Designing a minibinder against a YdhG-like protein from Enterococcus

The target is a YdhG-like domain-containing protein from Enterococcus, and the sequence used here may be a single domain of it.

Target sequence: MAKKTPPIDTQAYIDQAAPEAQALLSQLAVLLRKMQPTEEKIKWGQPFFFYKERRASIAAYKEHVSVSFSEDLTPEETNQAKNLGYATGQKRVNIRFDQSIPDELLEEMIKKK

The starting design is a 79-residue minibinder with three helices: SNVWTPADERAFEKLRAELREMIHYEGEPYEPDGQRDQMRDNTLFIAQQGGASELVTRRLLAELDRRLAAIEAAQAAQQ

Modelled complex:
């Protein structure tokens, strides 16, 4: 049986994450809060940041953290992320533990909505 | 104590929809070595927040397993 206690808020999620992920998660939370979300809460066991027309979430995996969005990345967004050296999924940008966060890219992805 | 009730049915239908949304949001591209434990934990969170019985929770985990297996098979076919 899993022994994990669901986090009550973003800080609890970060505190429960692997040490390697904690700095990136903290930096992402600062960035996402700066973008003035209308709501921040735990959903599906991970932090969500709601904006007028878009949602973003952060999660830690074994070798990277991710910022995920409610809609598919556009081809332009995908290409921009890849040109900057970040792997992408259908709705997310992956940030390996040895990378910095892509502040301007993420801000543009949130602001465009 | 091990009987599927009408309340279990309603909870399962609602929570299965939320599980599908979570899988679509989190699971593509699916990275088994990094994501299986996380998605299992997320499913348990969905069940807990939805007040699911043990029977409903077990069915949700089984649903998760089936959907992840299908994603793995589809990704292997894409190579």
């Amino acid at each position: 049986m899993a022994k994990k206690t669901p986090p009550i808020d973003t800080q609890a999620y970060i505190d429960q994450a692997a040490p390697e992920a904690q700095a990136l998660l903290s930096q992402l939370a600062v960035l996402l809060r700066k973008m003035q979300p209308t709501e921040e809460k735990i959903k599906w066991g991970q932090p969500f940041f709601f904006y007028k027309e878009r949602r973003a979430s952060i999660a830690a995996y074994k070798e990277h953290v991710s910022v995920s969005f409610s809609e598919d990345l556009t081809p332009e967004e995908t290409n921009q992320a890849k040109n900057l050296g970040y792997a992408t999924g259908q709705k997310r940008v992956n940030i390996r533990f040895d990378q910095s966060i892509p502040d301007e890219l993420l801000e543009e992805m949130i602001k465009k909505k | 104590s091990n009987v599927w009730t009408p309340a279990d049915e309603r909870a399962f239908e609602k929570l299965r929809a939320e599980l599908r949304e979570m899988i679509h949001y989190e699971g593509e591209p699916y990275e088994p070595d990094g994501q299986r434990d996380q998605m299992r934990d997320n499913t348990l969170f969905i069940a807990q927040q939805g007040g699911a019985s043990e029977l409903v929770t077990r069915r949700l985990l089984a649903e998760l397993d089936r959907r992840l297996a299908a994603i793995e098979a589809a990704q292997a076919a894409q190579q």

The site is a set of target strands and their neighboring loops. It offers aromatic side chains at W44, F48 and Y61, polar ones at Q46, S57 and S68, and positive charges at K4, K43, R55, K91 and R92. The starting binder meets it with helix 1, helix 2 and the loop between them. All structures and binding outcomes described here are computational predictions, not measurements. Each variant is made from the best design so far, called the reference, and compared with it. Every replacement is in the binder.

The first variant, R67->E in helix 3, is predicted to bind better than the starting design. Neither side chain holds a steady contact with the target. Elsewhere, binder Y25 gains a hydrogen bond to the backbone of target S57, the backbone of binder E28 gains one to target Q90, and binder D33 gains one to target H64. A more negative binder may suit this basic site, though that is only an inference. This variant becomes the reference.

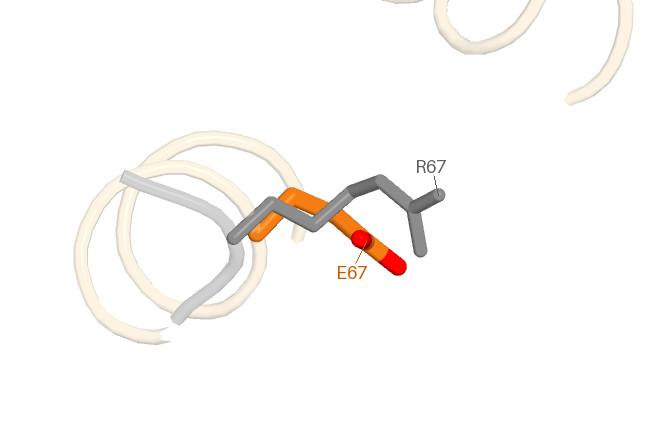
R67->E, with no target residue near enough to draw; throughout the close-ups, the old side chain is gray, the new one orange and target residues blue. Here and below, any dashes link polar atoms that lie close in one sampled model; the description keeps to bonds found in a majority of the models.

With Y25->F/D37->E/Q38->R/F45->E, predicted affinity is lower. In helix 1, Y25 lies against target W44, F48, S57, S68, F69 and S70, and hydrogen bonds to S57 and the backbones of S57 and S68. Phenylalanine keeps most of the packing but, lacking the hydroxyl, none of those bonds. In helix 2, position 37 stays out of steady contact, R38 rests on target Y61 as the glutamine does, and E45 gives up the phenylalanine's packing on target P6, I42, W44 and G45. The losses at 25 and 45 are both plausible causes, but this variant cannot separate them.

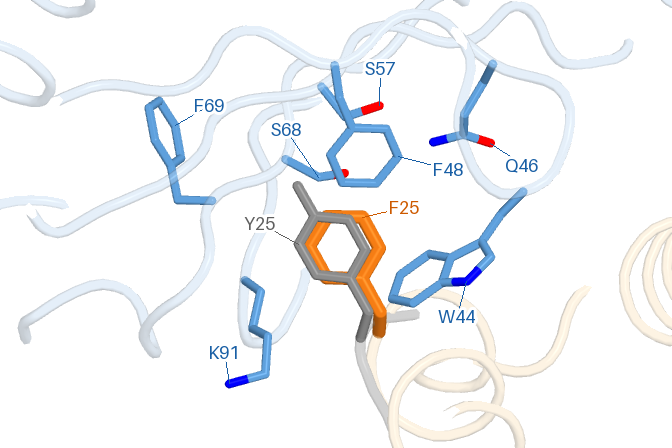
Y25->F, shown with target W44, Q46, F48, S57, S68, F69 and K91.

F45->E on its own is disfavored by the calculation. The glutamate finds no steady partner, the pose shifts, and the hydrogen bonds from binder E28 and D33 disappear. A charged side chain appears to be a poor substitute for a ring on this largely nonpolar patch. This replacement could account for the previous result, so the separate cost of removing the Y25 hydroxyl remains unknown.

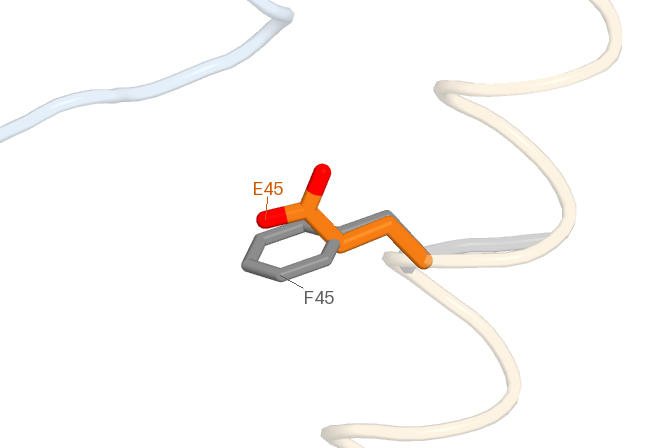
F45->E, with the old binder laid onto the new pose and no target residue close enough to draw.

Q48->I leaves predicted affinity about the same. Both side chains sit against target P6 from helix 2, while binder D33 stops packing on target H64. Making this contact more hydrophobic brings no evident gain, and the reference keeps its glutamine.

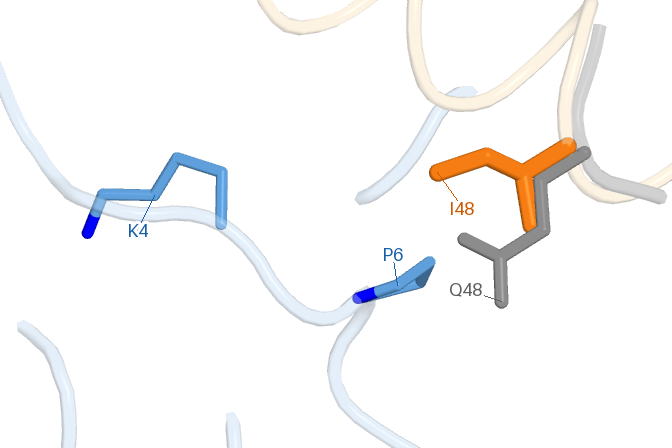
Q48->I, shown with target K4 and P6.

The variant E21->H is predicted to bind worse. In helix 1, E21 packs on target W44 and forms a salt bridge with target R55. Histidine preserves the packing but, being mostly neutral, cannot replace the charge pair. Binder Y25 also loses some of its hold on target S57. The negative charge seems to be what this position contributes beyond its shape.

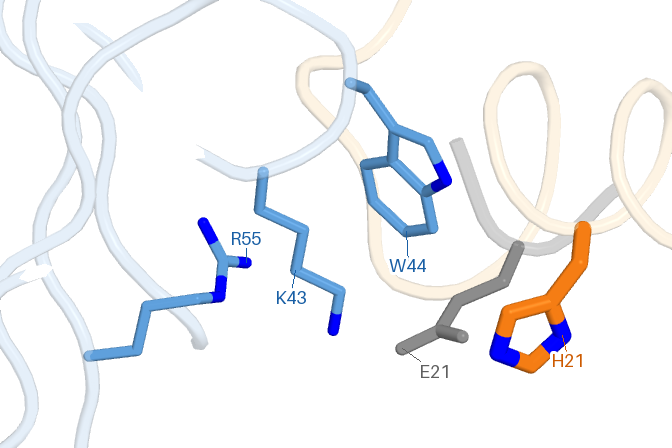
E21->H, shown with target K43, W44 and R55.

The calculation disfavors F45->L. Leucine retains the contact with target P6 but not those with I42, W44 and G45, and binder E18 no longer packs on W44. New contacts from binder H24 to target K91 and binder E31 to target H64 come with the loss of the E28 and D33 hydrogen bonds. Together with the glutamate result, this suggests that position 45 needs more than hydrophobicity: a broad, flat ring spans a patch that leucine only partly covers.

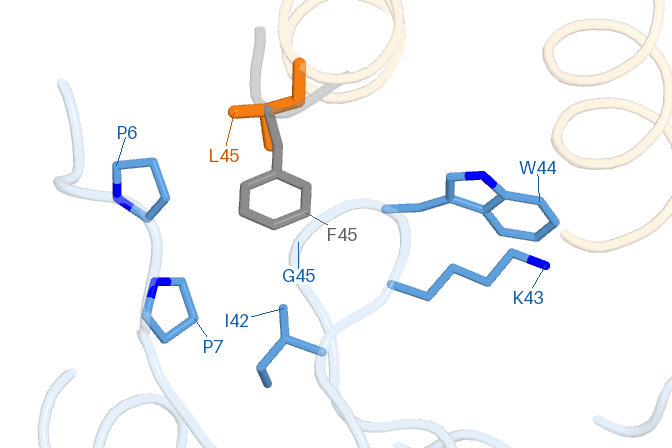
F45->L, shown with target P6, P7, I42, K43, W44 and G45.

For E18->K, predicted affinity is lower. The helix 1 glutamate both packs against target W44 and hydrogen bonds to it. With lysine, the complex cannot be modelled with confidence, so no new contacts can be described. A carboxylate can accept a hydrogen bond from the tryptophan ring, whereas a lysine side chain cannot, and it may also be repelled by nearby target K43.

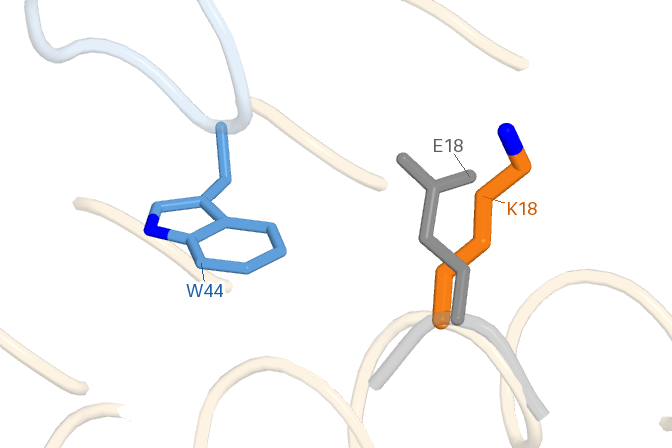
E18->K, shown with target W44.

Y30->D, in the loop between helices 1 and 2, is predicted to bind far better. The tyrosine has no steady target contact, and the aspartate only grazes target T88, G89 and R92, while binder Q35 gains packing on R92. These light contacts do not fully explain so large a change. A reasonable inference is that a small acid suits the space beside R92, and later models do show a salt bridge between the two. The new reference carries R67->E/Y30->D.

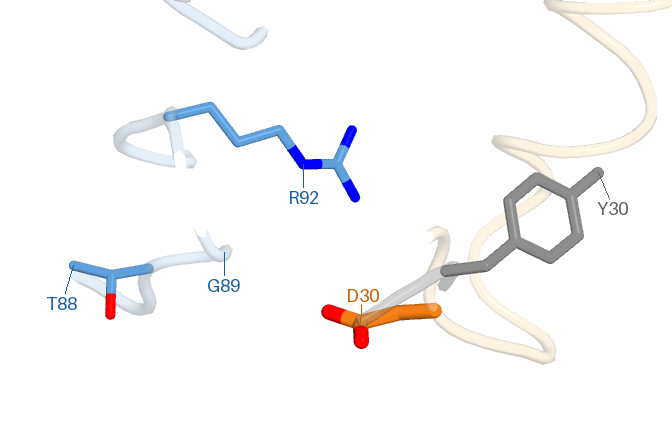
Y30->D, shown with target T88, G89 and R92.

Next door in the loop, P29->K gives a much lower predicted affinity. Neither the reference's proline nor the lysine touches the target steadily, so the effect looks indirect. The hydrogen bond from the backbone of binder H24 to target K91 is lost, as is the packing of binder Q35 on target R92 and binder F45 on target K4. Proline may hold the loop in a useful shape, or lysine may be unwelcome near the target's positive charges.

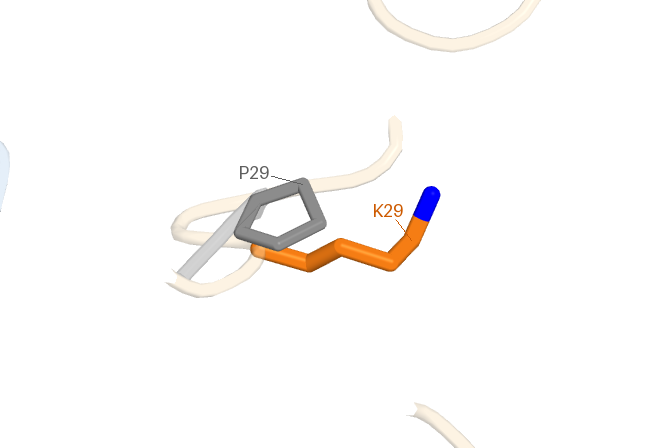
P29->K, with no target residue near enough to draw.

E31->Q is strongly disfavored by the calculation. This loop position has no steady contact before or after the change. Binder D33 picks up packing on target Y61, but binder H24, E28 and Q35 lose contacts with target K91, Q90 and R92, respectively. Glutamine is nearly the same size as glutamate, which points to the missing charge as the likely cause, although no direct contact confirms it.

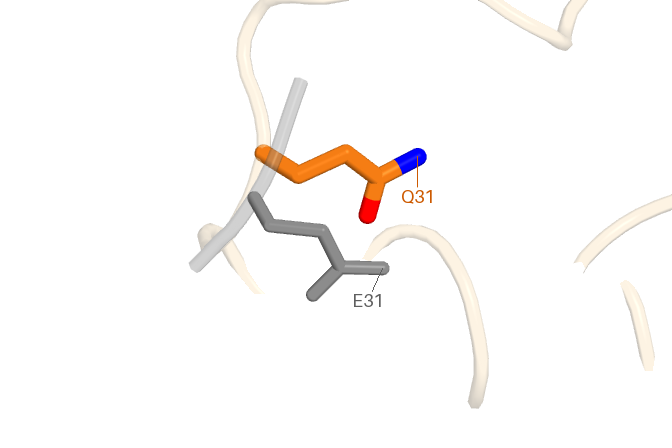
E31->Q, with no target residue within drawing range.

With E21->W, the binder is predicted to bind far worse. In the current reference, E21 forms salt bridges with both target K43 and R55. Tryptophan still packs on target W44 but makes neither bridge. Binder E18 takes up a salt bridge with K43, while the contacts of binder H24 with target K91 and binder Q35 with target R92 are lost. As with histidine, an aromatic ring does not appear to make up for the acid.

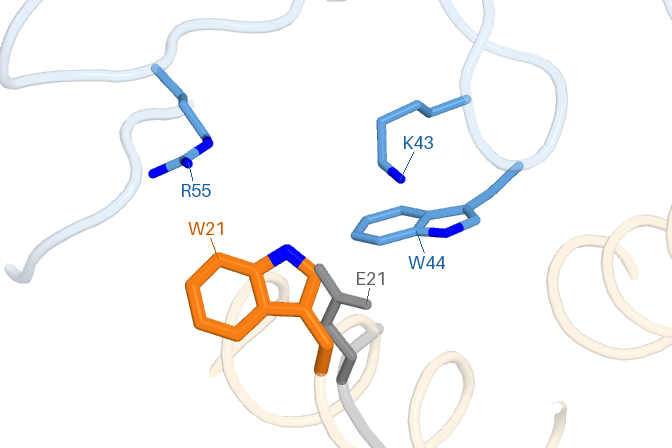
E21->W, shown with target K43, W44 and R55.

Predicted affinity is far lower for E18->R/E21->Q/F45->W/L61->I. In the reference, binder E18, E21 and F45 all touch target W44, and L61 in helix 3 lies against target M1. The variant yields no reliable binding pose. Removing both helix 1 acids is a likely cause, given the single replacements at those positions, but the effects cannot be separated. In particular, this does not show whether position 45 would accept tryptophan alone.

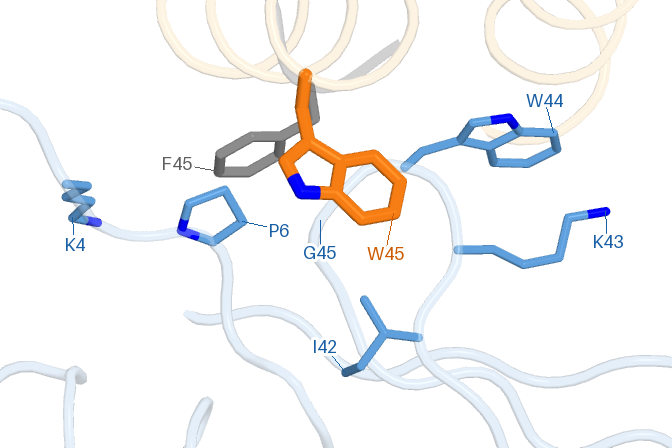
F45->W, one of the combined replacements, shown with target K4, P6, I42, K43, W44 and G45.

The calculation has no clear preference for or against D33->Q. The aspartate, at the start of helix 2, hydrogen bonds to target H64 and forms a salt bridge with target R92, while the glutamine keeps no steady contact. The contacts therefore do not explain the outcome, though binder D30 may already supply enough negative charge near R92. A modelled salt bridge is not always a necessary one. The reference keeps D33.

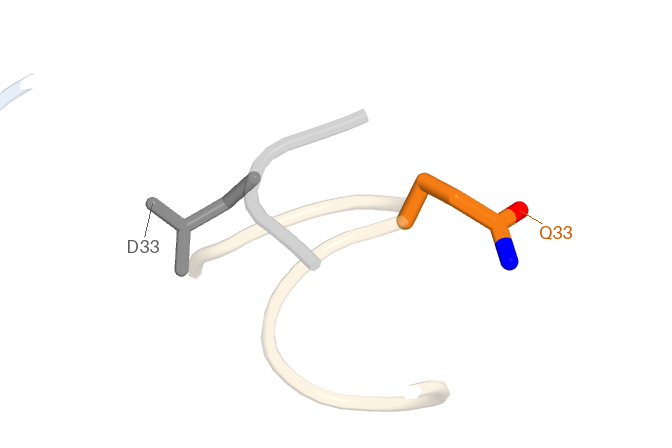
D33->Q, with the old binder laid onto the new pose and no target residue close enough to draw.

The combination E26->F/Q35->F/D41->E/Q48->M is predicted to bind better. At the end of helix 1, E26 only brushes target Q46 and Y61, whereas phenylalanine packs on target W44, Q46 and S68. The backbone of neighboring binder Y25 also gains a hydrogen bond to target K91. In helix 2, F35 trades the glutamine's packing on target R92 for light contact with Y61 and R92, E41 preserves the salt bridge to target K4, and M48 turns a glancing contact into packing on target P6. The added ring against W44 is an attractive explanation, but no replacement is isolated, so the credit belongs to the set. All four are carried into the reference.

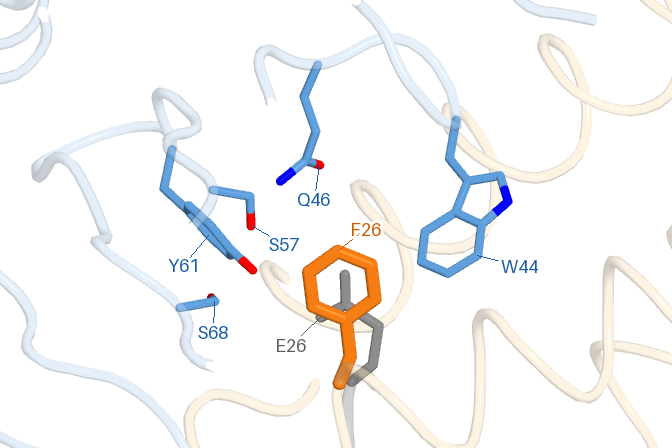
E26->F, one of the combined replacements, shown with target W44, Q46, S57, Y61 and S68.

Made in this new reference, P29->K lowers predicted affinity. The proline still has no steady contact, and the lysine just reaches target Q90, while binder D30 loses its salt bridge with target R92. The penalty is smaller than before but in the same direction. Both results fit a role for proline in positioning the loop, though repulsion of the lysine remains possible.

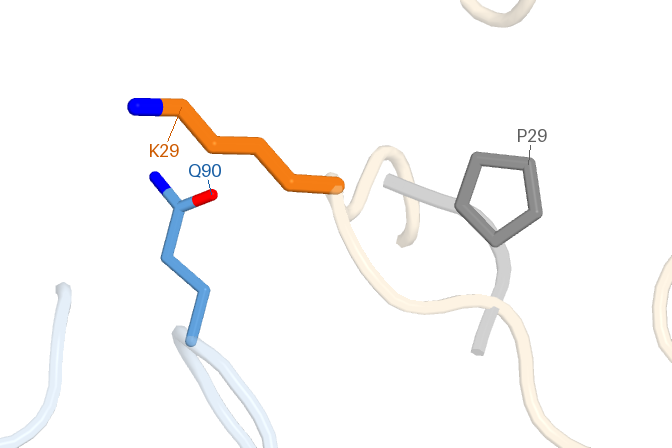
P29->K, shown with target Q90 and the old binder laid onto the new pose.

A69->D, in helix 3, is predicted to bind about as well as the reference. Neither side chain has a steady target contact, and the only gain is packing of binder F35 on target R92. Extra negative charge is evidently not favored at every position, which limits the charge explanation for R67->E. The alanine stays.

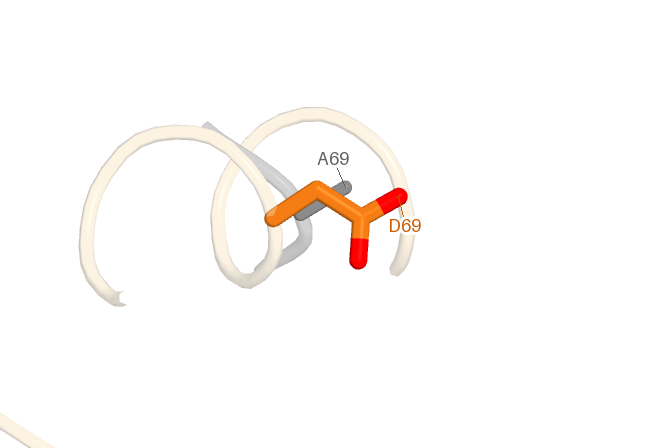
A69->D, with no target residue near enough to draw.

The best design overall carries E26->F/Y30->D/Q35->F/D41->E/Q48->M/R67->E. It is predicted to bind far better than the starting design, and its interface is modelled with confidence.

Final sequence: SNVWTPADERAFEKLRAELREMIHYFGEPDEPDGFRDQMRENTLFIAMQGGASELVTRRLLAELDRELAAIEAAQAAQQ

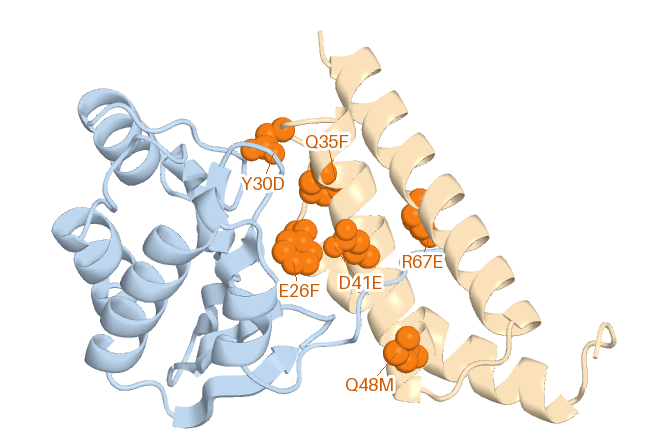
The whole final complex, with the target pale blue, the binder pale orange and side chains that differ from the start as orange spheres.

The predictions favor a binder that surrounds target W44, here with E18, E21, M22, Y25, F26, N42, F45 and I46. Binder position 18 favors an acid that can hydrogen bond to that ring, and position 21 an acid that reaches target K43 and R55. Position 45 favors phenylalanine across target P6, W44 and G45. Binder Y25 lies on the target's strands and hydrogen bonds to S57 and the backbone of S68, so it is prudent to keep, although it is never replaced alone. Binder Q38 and N42 hydrogen bond to target Q46, and E41 pairs with target K4.

In the binder's loop, the calculation prefers proline at 29, aspartate at 30 and glutamate at 31, with D30 packing on target G89, pairing with R92 and hydrogen bonding to N94 in the final model. E67 is favored without touching the target, F26, F35, E41 and M48 are supported only as a group, and positions 33, 48 and 69 tolerate the single replacements tried. The changes to avoid, by these predictions, are lysine at 18 or 29, loss of the negative charge at 21 or 31, and a smaller or charged side chain at 45.